The binder covered a patch on a bacterial cytidyltransferase-like domain-containing protein, made up of a lysine-rich loop, a second loop and one face of a helix near the C-terminus. That helix displayed two phenylalanines among charged side chains. All structures and effects described here are computed predictions, plausible but untested by experiment.

Target sequence: MRNGKKIGITAGTFDLCHAGHMLVFKEAKTVCDYLIVALQDDPSDTPPDYRGKKKNKPVMSLEERKVILEGIRYIDEIVVYHSEQDLHDLLVKLEPDIRIIGSDWKGKNYTGHELPMETYFNSRGHSFSTSALRERVFKAEFLKSKEQERRGASE

Starting binder sequence: QEKELEKFFRSLNENEIFEVLFEVGKKSDELFEKLLEKYEEYLANNDDDDDDDFEEFVKLAAKIYLKLQKRQ

Predicted starting complex, target first:
């Protein structure tokens, strides 16, 4: 609690900010009075996941993502972090009242799971994702490139 | 060999995967559609415990790459 307000925090890259991100922020504001977004600068510079898969470099720069998030009425504060250790240190320093995290983390060891704070698992279903958007853009550009090739070959 | 190619494809990030799909698509519409379909199945079934869909993509990518090399 800070000045009688329940402090919530949610963390992510928020690249290609989409409708699903808005739904997460909207849902977060139903369980907190003041929403802090911990914005990861570049996950691609952090260790690979447990499967050895490389993490994606964001399409949008940190500055672009910050400007977009600053325009969102649900967000009260943005704090930048780099590594999972930096996120953990941030959680310890800020002592938020509630952590908002995706429901796919339920029962798993997410960063800060051991800290004495309430956890709210975002359970609202939707099909919006950054990876799906990236794939849609790729398909559109590939088809555009293919059409240009066919016109050149038909000459 | 195929197993070495699988190791290579398993390590790719999303941008690198799109580069592979783009290269395959320049050479064969059929193989592109097959590989893209497997990738889309992985994206649709993105639950944390199911690595099998990504492995199916990896195996298909390796087979396609070997097939396209033989055409050269």
């Amino acid at each position: 609690m800070r000045n009688g307000k329940k402090i919530g925090i949610t963390a992510g890259t928020f690249d290609l900010c989409h409708a699903g991100h808005m739904l997460v922020f909207k849902e977060a504001k139903t369980v907190c009075d003041y929403l802090i977004v911990a914005l990861q600068d570049d996950p691609s510079d952090t260790p690979p996941d447990y499967r050895g898969k490389k993490k994606n470099k964001p399409v949008m720069s940190l500055e672009e993502r910050k400007v977009i998030l600053e325009g969102i009425r649900y967000i009260d504060e943005i704090v930048v972090y780099h590594s999972e250790q930096d996120l953990h240190d941030l959680l310890v320093k800020l002592e938020p009242d509630i952590r908002i995290i995706g429901s796919d983390w339920k029962g798993k060891n997410y960063t800060g799971h051991e800290l004495p704070m309430e956890t709210y698992f975002n359970s609202r279903g939707h099909s919006f994702s950054t990876s799906a958007l990236r794939e849609r853009v790729f398909k559109a550009e590939f088809l555009k490139s293919k059409e240009q090739e066919r016109r050149g070959a038909s000459e | 060999q195929e197993k070495e190619l699988e190791k290579f494809f398993r390590s790719l990030n999303e941008n690198e995967i799109f580069e592979v799909l783009f290269e395959v698509g320049k050479k064969s519409d059929e193989l592109f559609e097959k590989l893209l379909e497997k990738y889309e199945e992985y994206l649709a079934n993105n639950d944390d415990d199911d690595d099998d869909d990504f492995e199916e993509f990896v195996k298909l990518a390796a087979k396609i790459y070997l097939k396209l090399q033989k055409r050269q």

The starting binder had no well-defined placement on the target.

## Mutant 1: across three helices

S11D, E14L, E16I and L36M together were expected to reduce affinity relative to the start. Three lay near the junction of the binder's first two helices, and the fourth in helix 3. Neither design docked reliably, so contacts could not explain the drop.

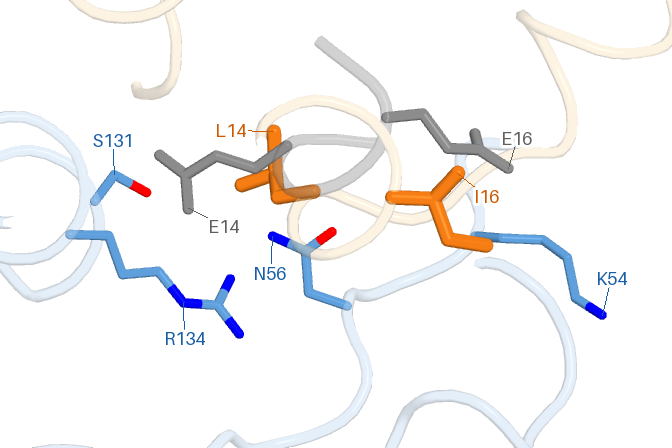
E14L and E16I near target K54, N56, S131 and R134, with old side chains in gray, new ones in orange and target residues in blue. Dashes in these pictures mark polar contacts in a single prediction; a bond that most other predictions lack is treated as absent in the text.

## Mutant 2: helices 2 and 3

L21H with Y42L was also expected to reduce affinity. Helix 2 exchanged a hydrophobic side chain for a polar ring, and helix 3 lost an aromatic one. Placement remained uncertain, leaving the cause open.

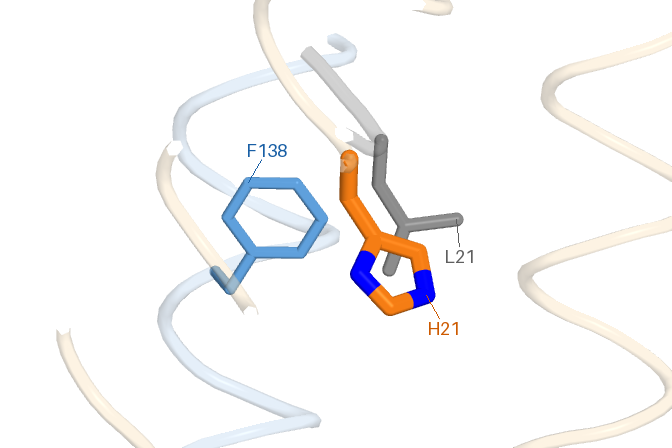
L21H beside target F138.

## Mutant 3: helix 2 and the acidic loop

Affinity was expected to fall with L21Y and D48Q, which enlarged a helix 2 side chain and removed a charge from a binder loop. Again there was no dependable interface to interpret, and the start remained the best design so far.

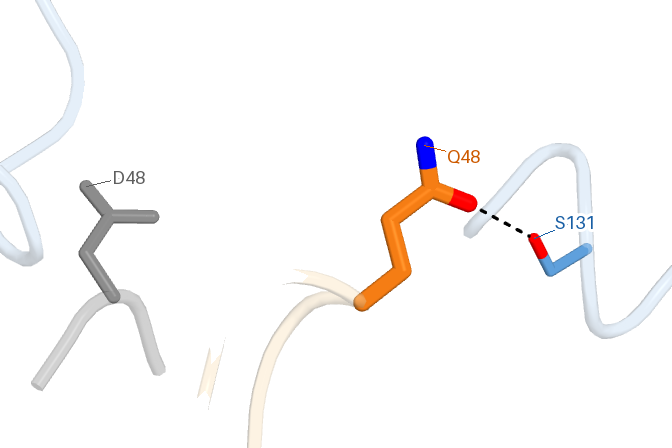
D48Q near target S131, with the old binder overlaid on the new pose.

## Mutant 4: the end of helix 1

S11A and L12A were expected to enhance affinity greatly, and both were carried forward. The binder now took up a defined position. A11 formed a backbone-to-backbone hydrogen bond with target K54, while A12, in the following loop, grazed target K53 and K54. Small side chains may have let the two backbones approach, although neither mutation was tested alone.

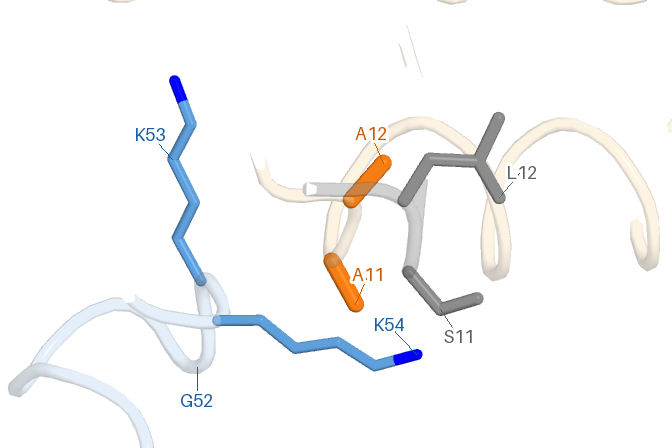
S11A and L12A with target G52, K53 and K54.

## Mutant 5: the first loop and helix 2

Against this new best design, A12Q and N15W were expected to reduce affinity sharply. A12 had sat next to the target's lysine loop, and N15 had hydrogen-bonded to target R134. The docking became unreliable, perhaps because the larger side chains crowded this junction.

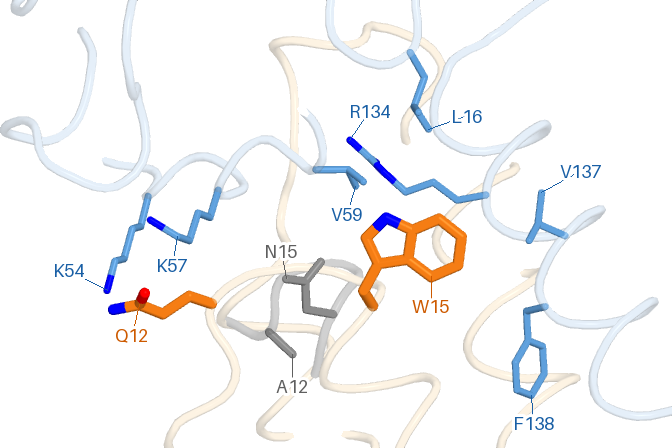
N15W and A12Q near target K54, K57, R134 and F138.

## Mutant 6: late helix 3

A large reduction in affinity was expected from E40P and L43K. E40 had formed a salt bridge with target K139, despite lying against the like-charged E135, and L43 had rested on target S131 and E135. No clear pose survived. Proline may have distorted the helix, and lysine may have replaced leucine's compact packing poorly.

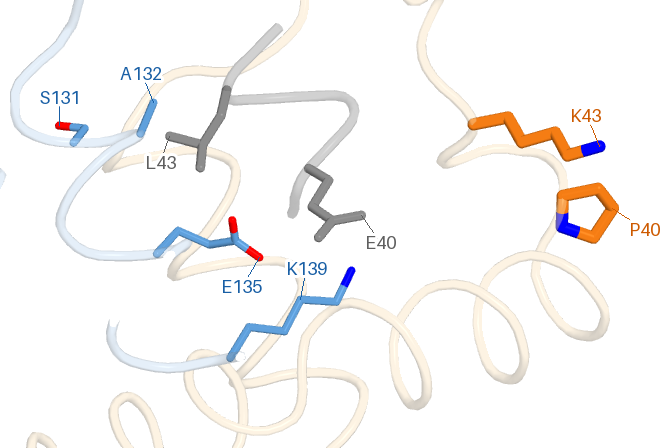
L43K and E40P overlaid on the earlier pose, with target S131, A132, E135 and K139.

## Mutant 7: helices 2 and 3

E16K and L43P were expected to reduce affinity severely. E16 had paired with target K54, so lysine would bring two positive charges together. Proline threatened both helix 3 and L43's contact with target S131 and E135. Either could explain why the binder no longer settled in place.

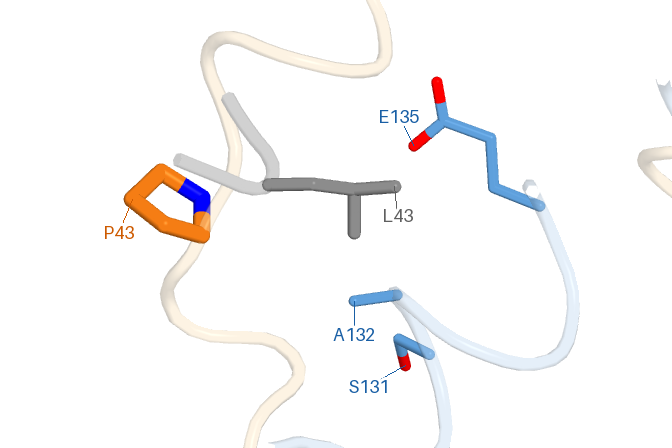
L43P with target S131, A132 and E135.

## Mutant 8: an acid and a ring

With E14D and F32M, affinity was expected to drop steeply. E14, early in helix 2, had hydrogen-bonded to target N56 and S131 and formed a salt bridge with R134. F32, in helix 3, had lain against target F138 and F142. The pose was lost. Aspartate kept the charge, whereas methionine gave up ring-on-ring packing, but their effects were not separated.

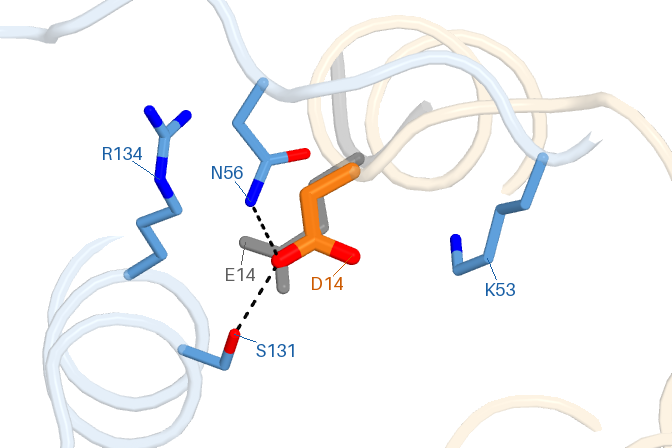
E14D with target K53, N56, S131 and R134.

## Mutant 9: position 14 and helix 3

The combination of E14Q, F32L, L36D and Y39L was expected to reduce affinity greatly, and gave no reliable complex. Glutamine could not keep E14's salt bridge to target R134. The other mutations altered a stripe of helix 3, where F32 had covered the target's phenylalanines, L36 had touched E135 and K139, and Y39 had touched E135. Aspartate at 36 probably also faced repulsion from target E135.

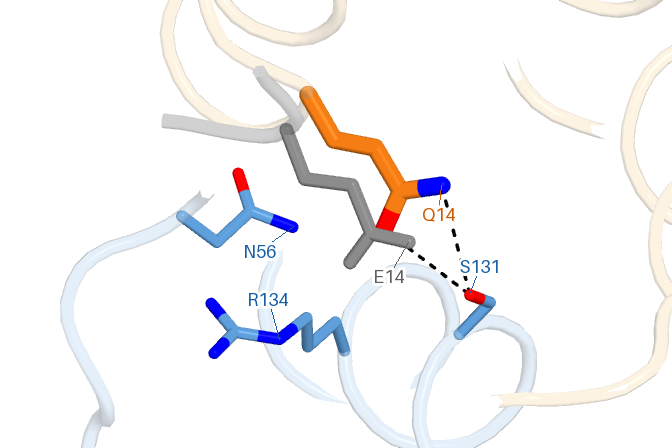
E14Q with target N56, S131 and R134.

## Mutant 10: two backbone contacts

A11L and G25W were expected to bring a major reduction in affinity. Both original residues had hydrogen-bonded through their backbones, A11 to target K54 and G25, in helix 2, to target K146. Such close approaches may have left little room for bulk, and the defined pose disappeared.

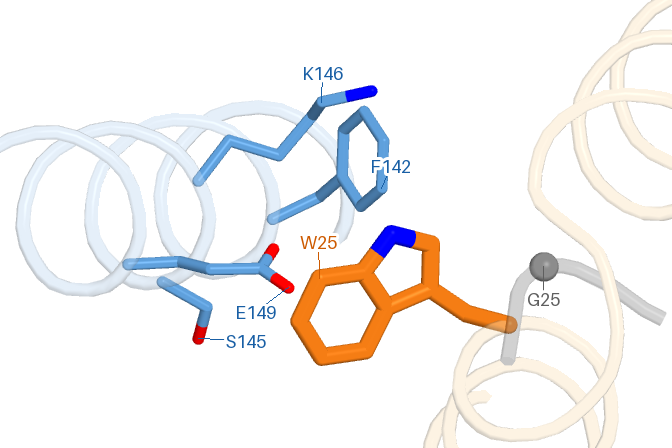
G25W with target F142, S145, K146 and E149.

## Mutant 11: early helix 2

Much lower affinity was expected for E16L with F18W, and docking became uncertain. Leucine removed E16's salt bridge with target K54. F18 had nestled against target R134, E135 and F138, a space that may have been too tight for tryptophan.

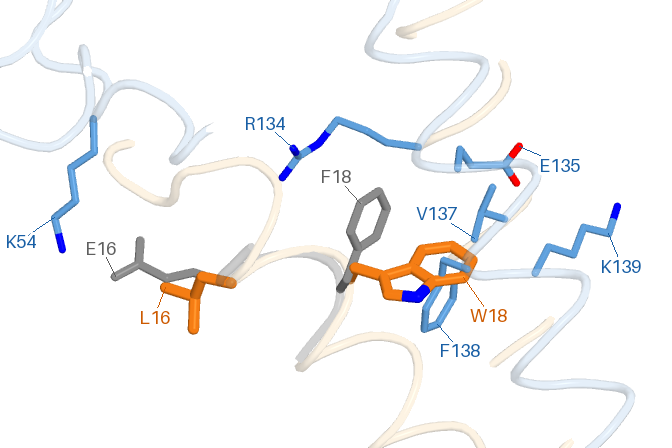
F18W and E16L overlaid on the earlier pose, with target K54, R134, E135 and F138.

## Mutant 12: both ends of helix 2

N13W and K26R were expected to reduce affinity markedly. N13, in the loop before helix 2, had fitted against target K54, K55 and N56, hydrogen-bonding to the K55 backbone. K26 had paired with target E149. Since arginine kept that charge, the bulky tryptophan seemed the likelier reason for the loss of a clear pose.

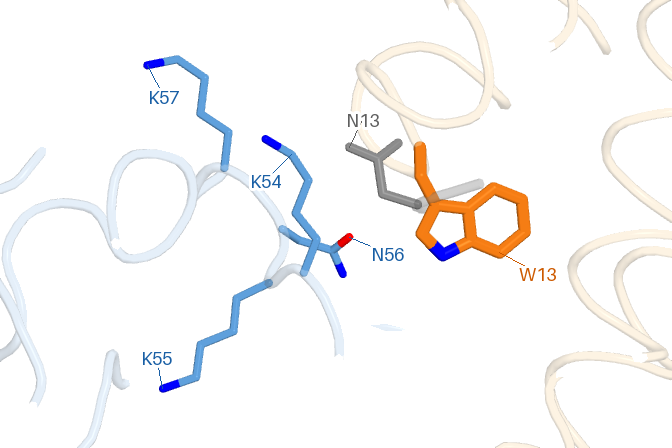
N13W with target K54, K55, N56 and K57.

## Mutant 13: two acidic substitutions

G25E and E40D were likewise expected to reduce affinity heavily, leaving the placement undefined. Glutamate added a side chain where G25's backbone had met target K146. The shorter aspartate may have struggled to reach target K139 while staying near the repelling E135.

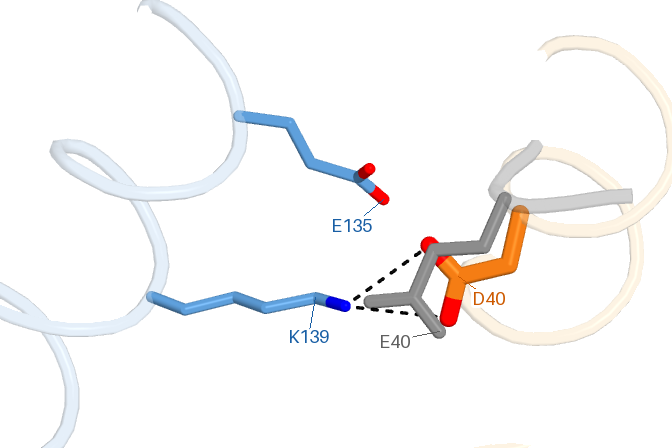
E40D with target E135 and K139.

## Mutant 14: a ring and a loop charge

F22Y and D47N were expected to enhance affinity, and this mutant became the best design so far. Y22, in helix 2, lay against target F138 and F142 just as phenylalanine had. Loop position 47 made no consistent target contact before or after, so the contacts did not account for the gain.

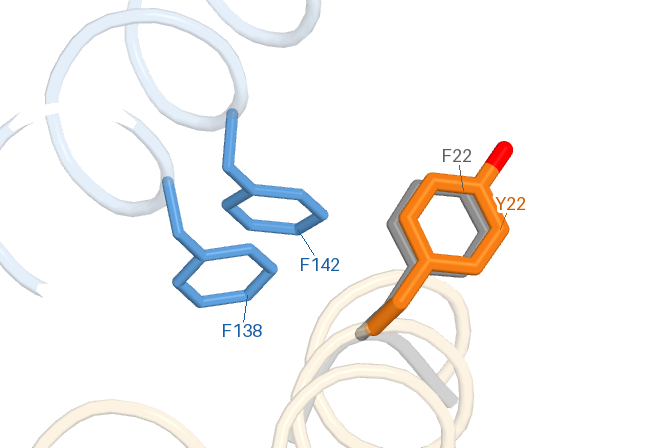
F22Y with target F138 and F142.

## Mutant 15: two glutamates

Adding E16R and E40L was expected to reduce affinity drastically. The mutations removed salt bridges to target K54 and K139, respectively, and arginine would probably repel K54. Leucine ended the like-charge encounter with target E135, yet no reliable pose remained.

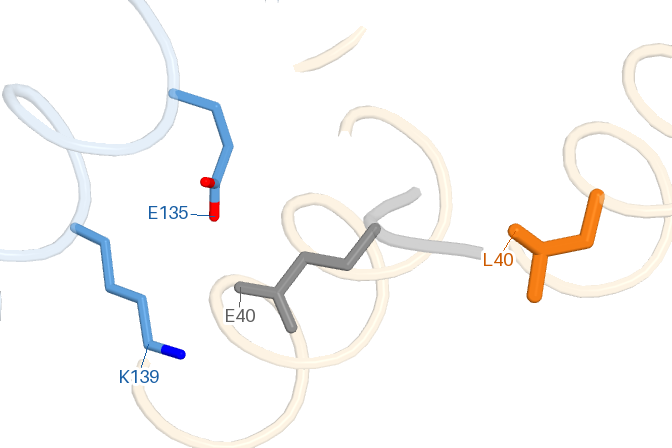
E40L overlaid on the earlier pose, with target E135 and K139.

## Mutant 16: helix 2 and the acidic loop

E14D, N15D, F18L and N46L together were expected to enhance affinity over mutant 14, and all were kept. D14 retained glutamate's contacts with target N56, S131 and R134, and added a salt bridge to K53 and another hydrogen bond to N56. D15 traded hydrogen bonds with target R134 and the K57 backbone for a salt bridge to R134. L18 still met target R134 and F138, but no longer E135.

Loop residue L46 brushed target R51 and S129 as well as R124, which asparagine had also grazed. Elsewhere, binder L43 reached target A132 and N47 reached R124, while N13 lost its packing against K55. Better charge pairing may have driven the gain, but no mutation was isolated. The tolerance of D14 here suggested that F32M had been the main problem in mutant 8.

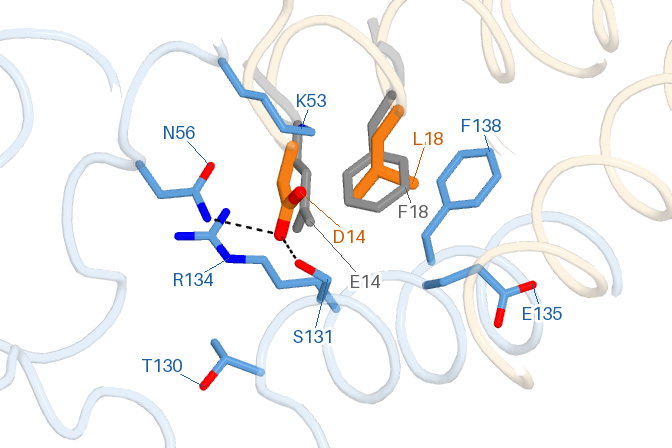
E14D and F18L with target K53, N56, S131, R134, E135 and F138.

## What the predictions favored

Mutant 16 was the best design overall, with a well-defined modelled interface and an expected affinity far above that of the start.

Final binder sequence: QEKELEKFFRAANDDEILEVLYEVGKKSDELFEKLLEKYEEYLANLNDDDDDDFEEFVKLAAKIYLKLQKRQ

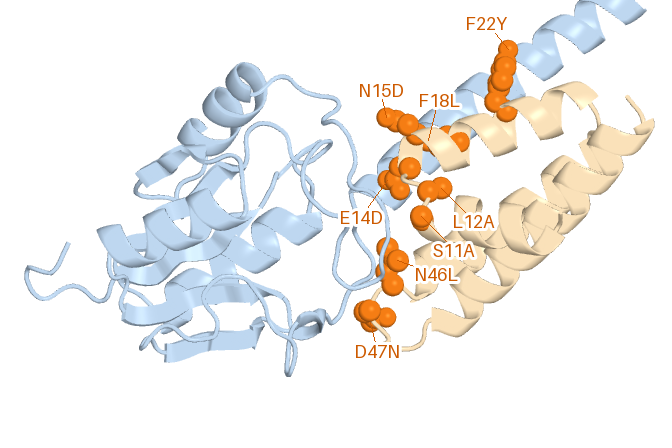
The final complex, with the target in pale blue, the binder in pale orange and side chains that differ from the start as orange spheres.

The predictions favored small residues at binder positions 11, 12 and 25, where the backbone hydrogen-bonded to target K54, K53 and K146, and a compact asparagine at 13. Acids suited the target's positive charges: binder D14 paired with K53 and R134, D15 with R134, E16 with K54, D29 with K146, E40 with K139 and D51 with R51.

Target F138 and F142 were best served by a hydrophobic cover, with aromatic rings at binder positions 22 and 32 and leucines at 18 and 21. Binder L36, Y39 and L43 extended that packing around target E135.

The models disfavored mutants that added bulk near the backbone contacts, put tryptophan at binder positions 13, 15 or 18, replaced E16, E40, F32 or L43, or introduced proline into helix 3. Because mutations always came in groups, each of these preferences remained an inference.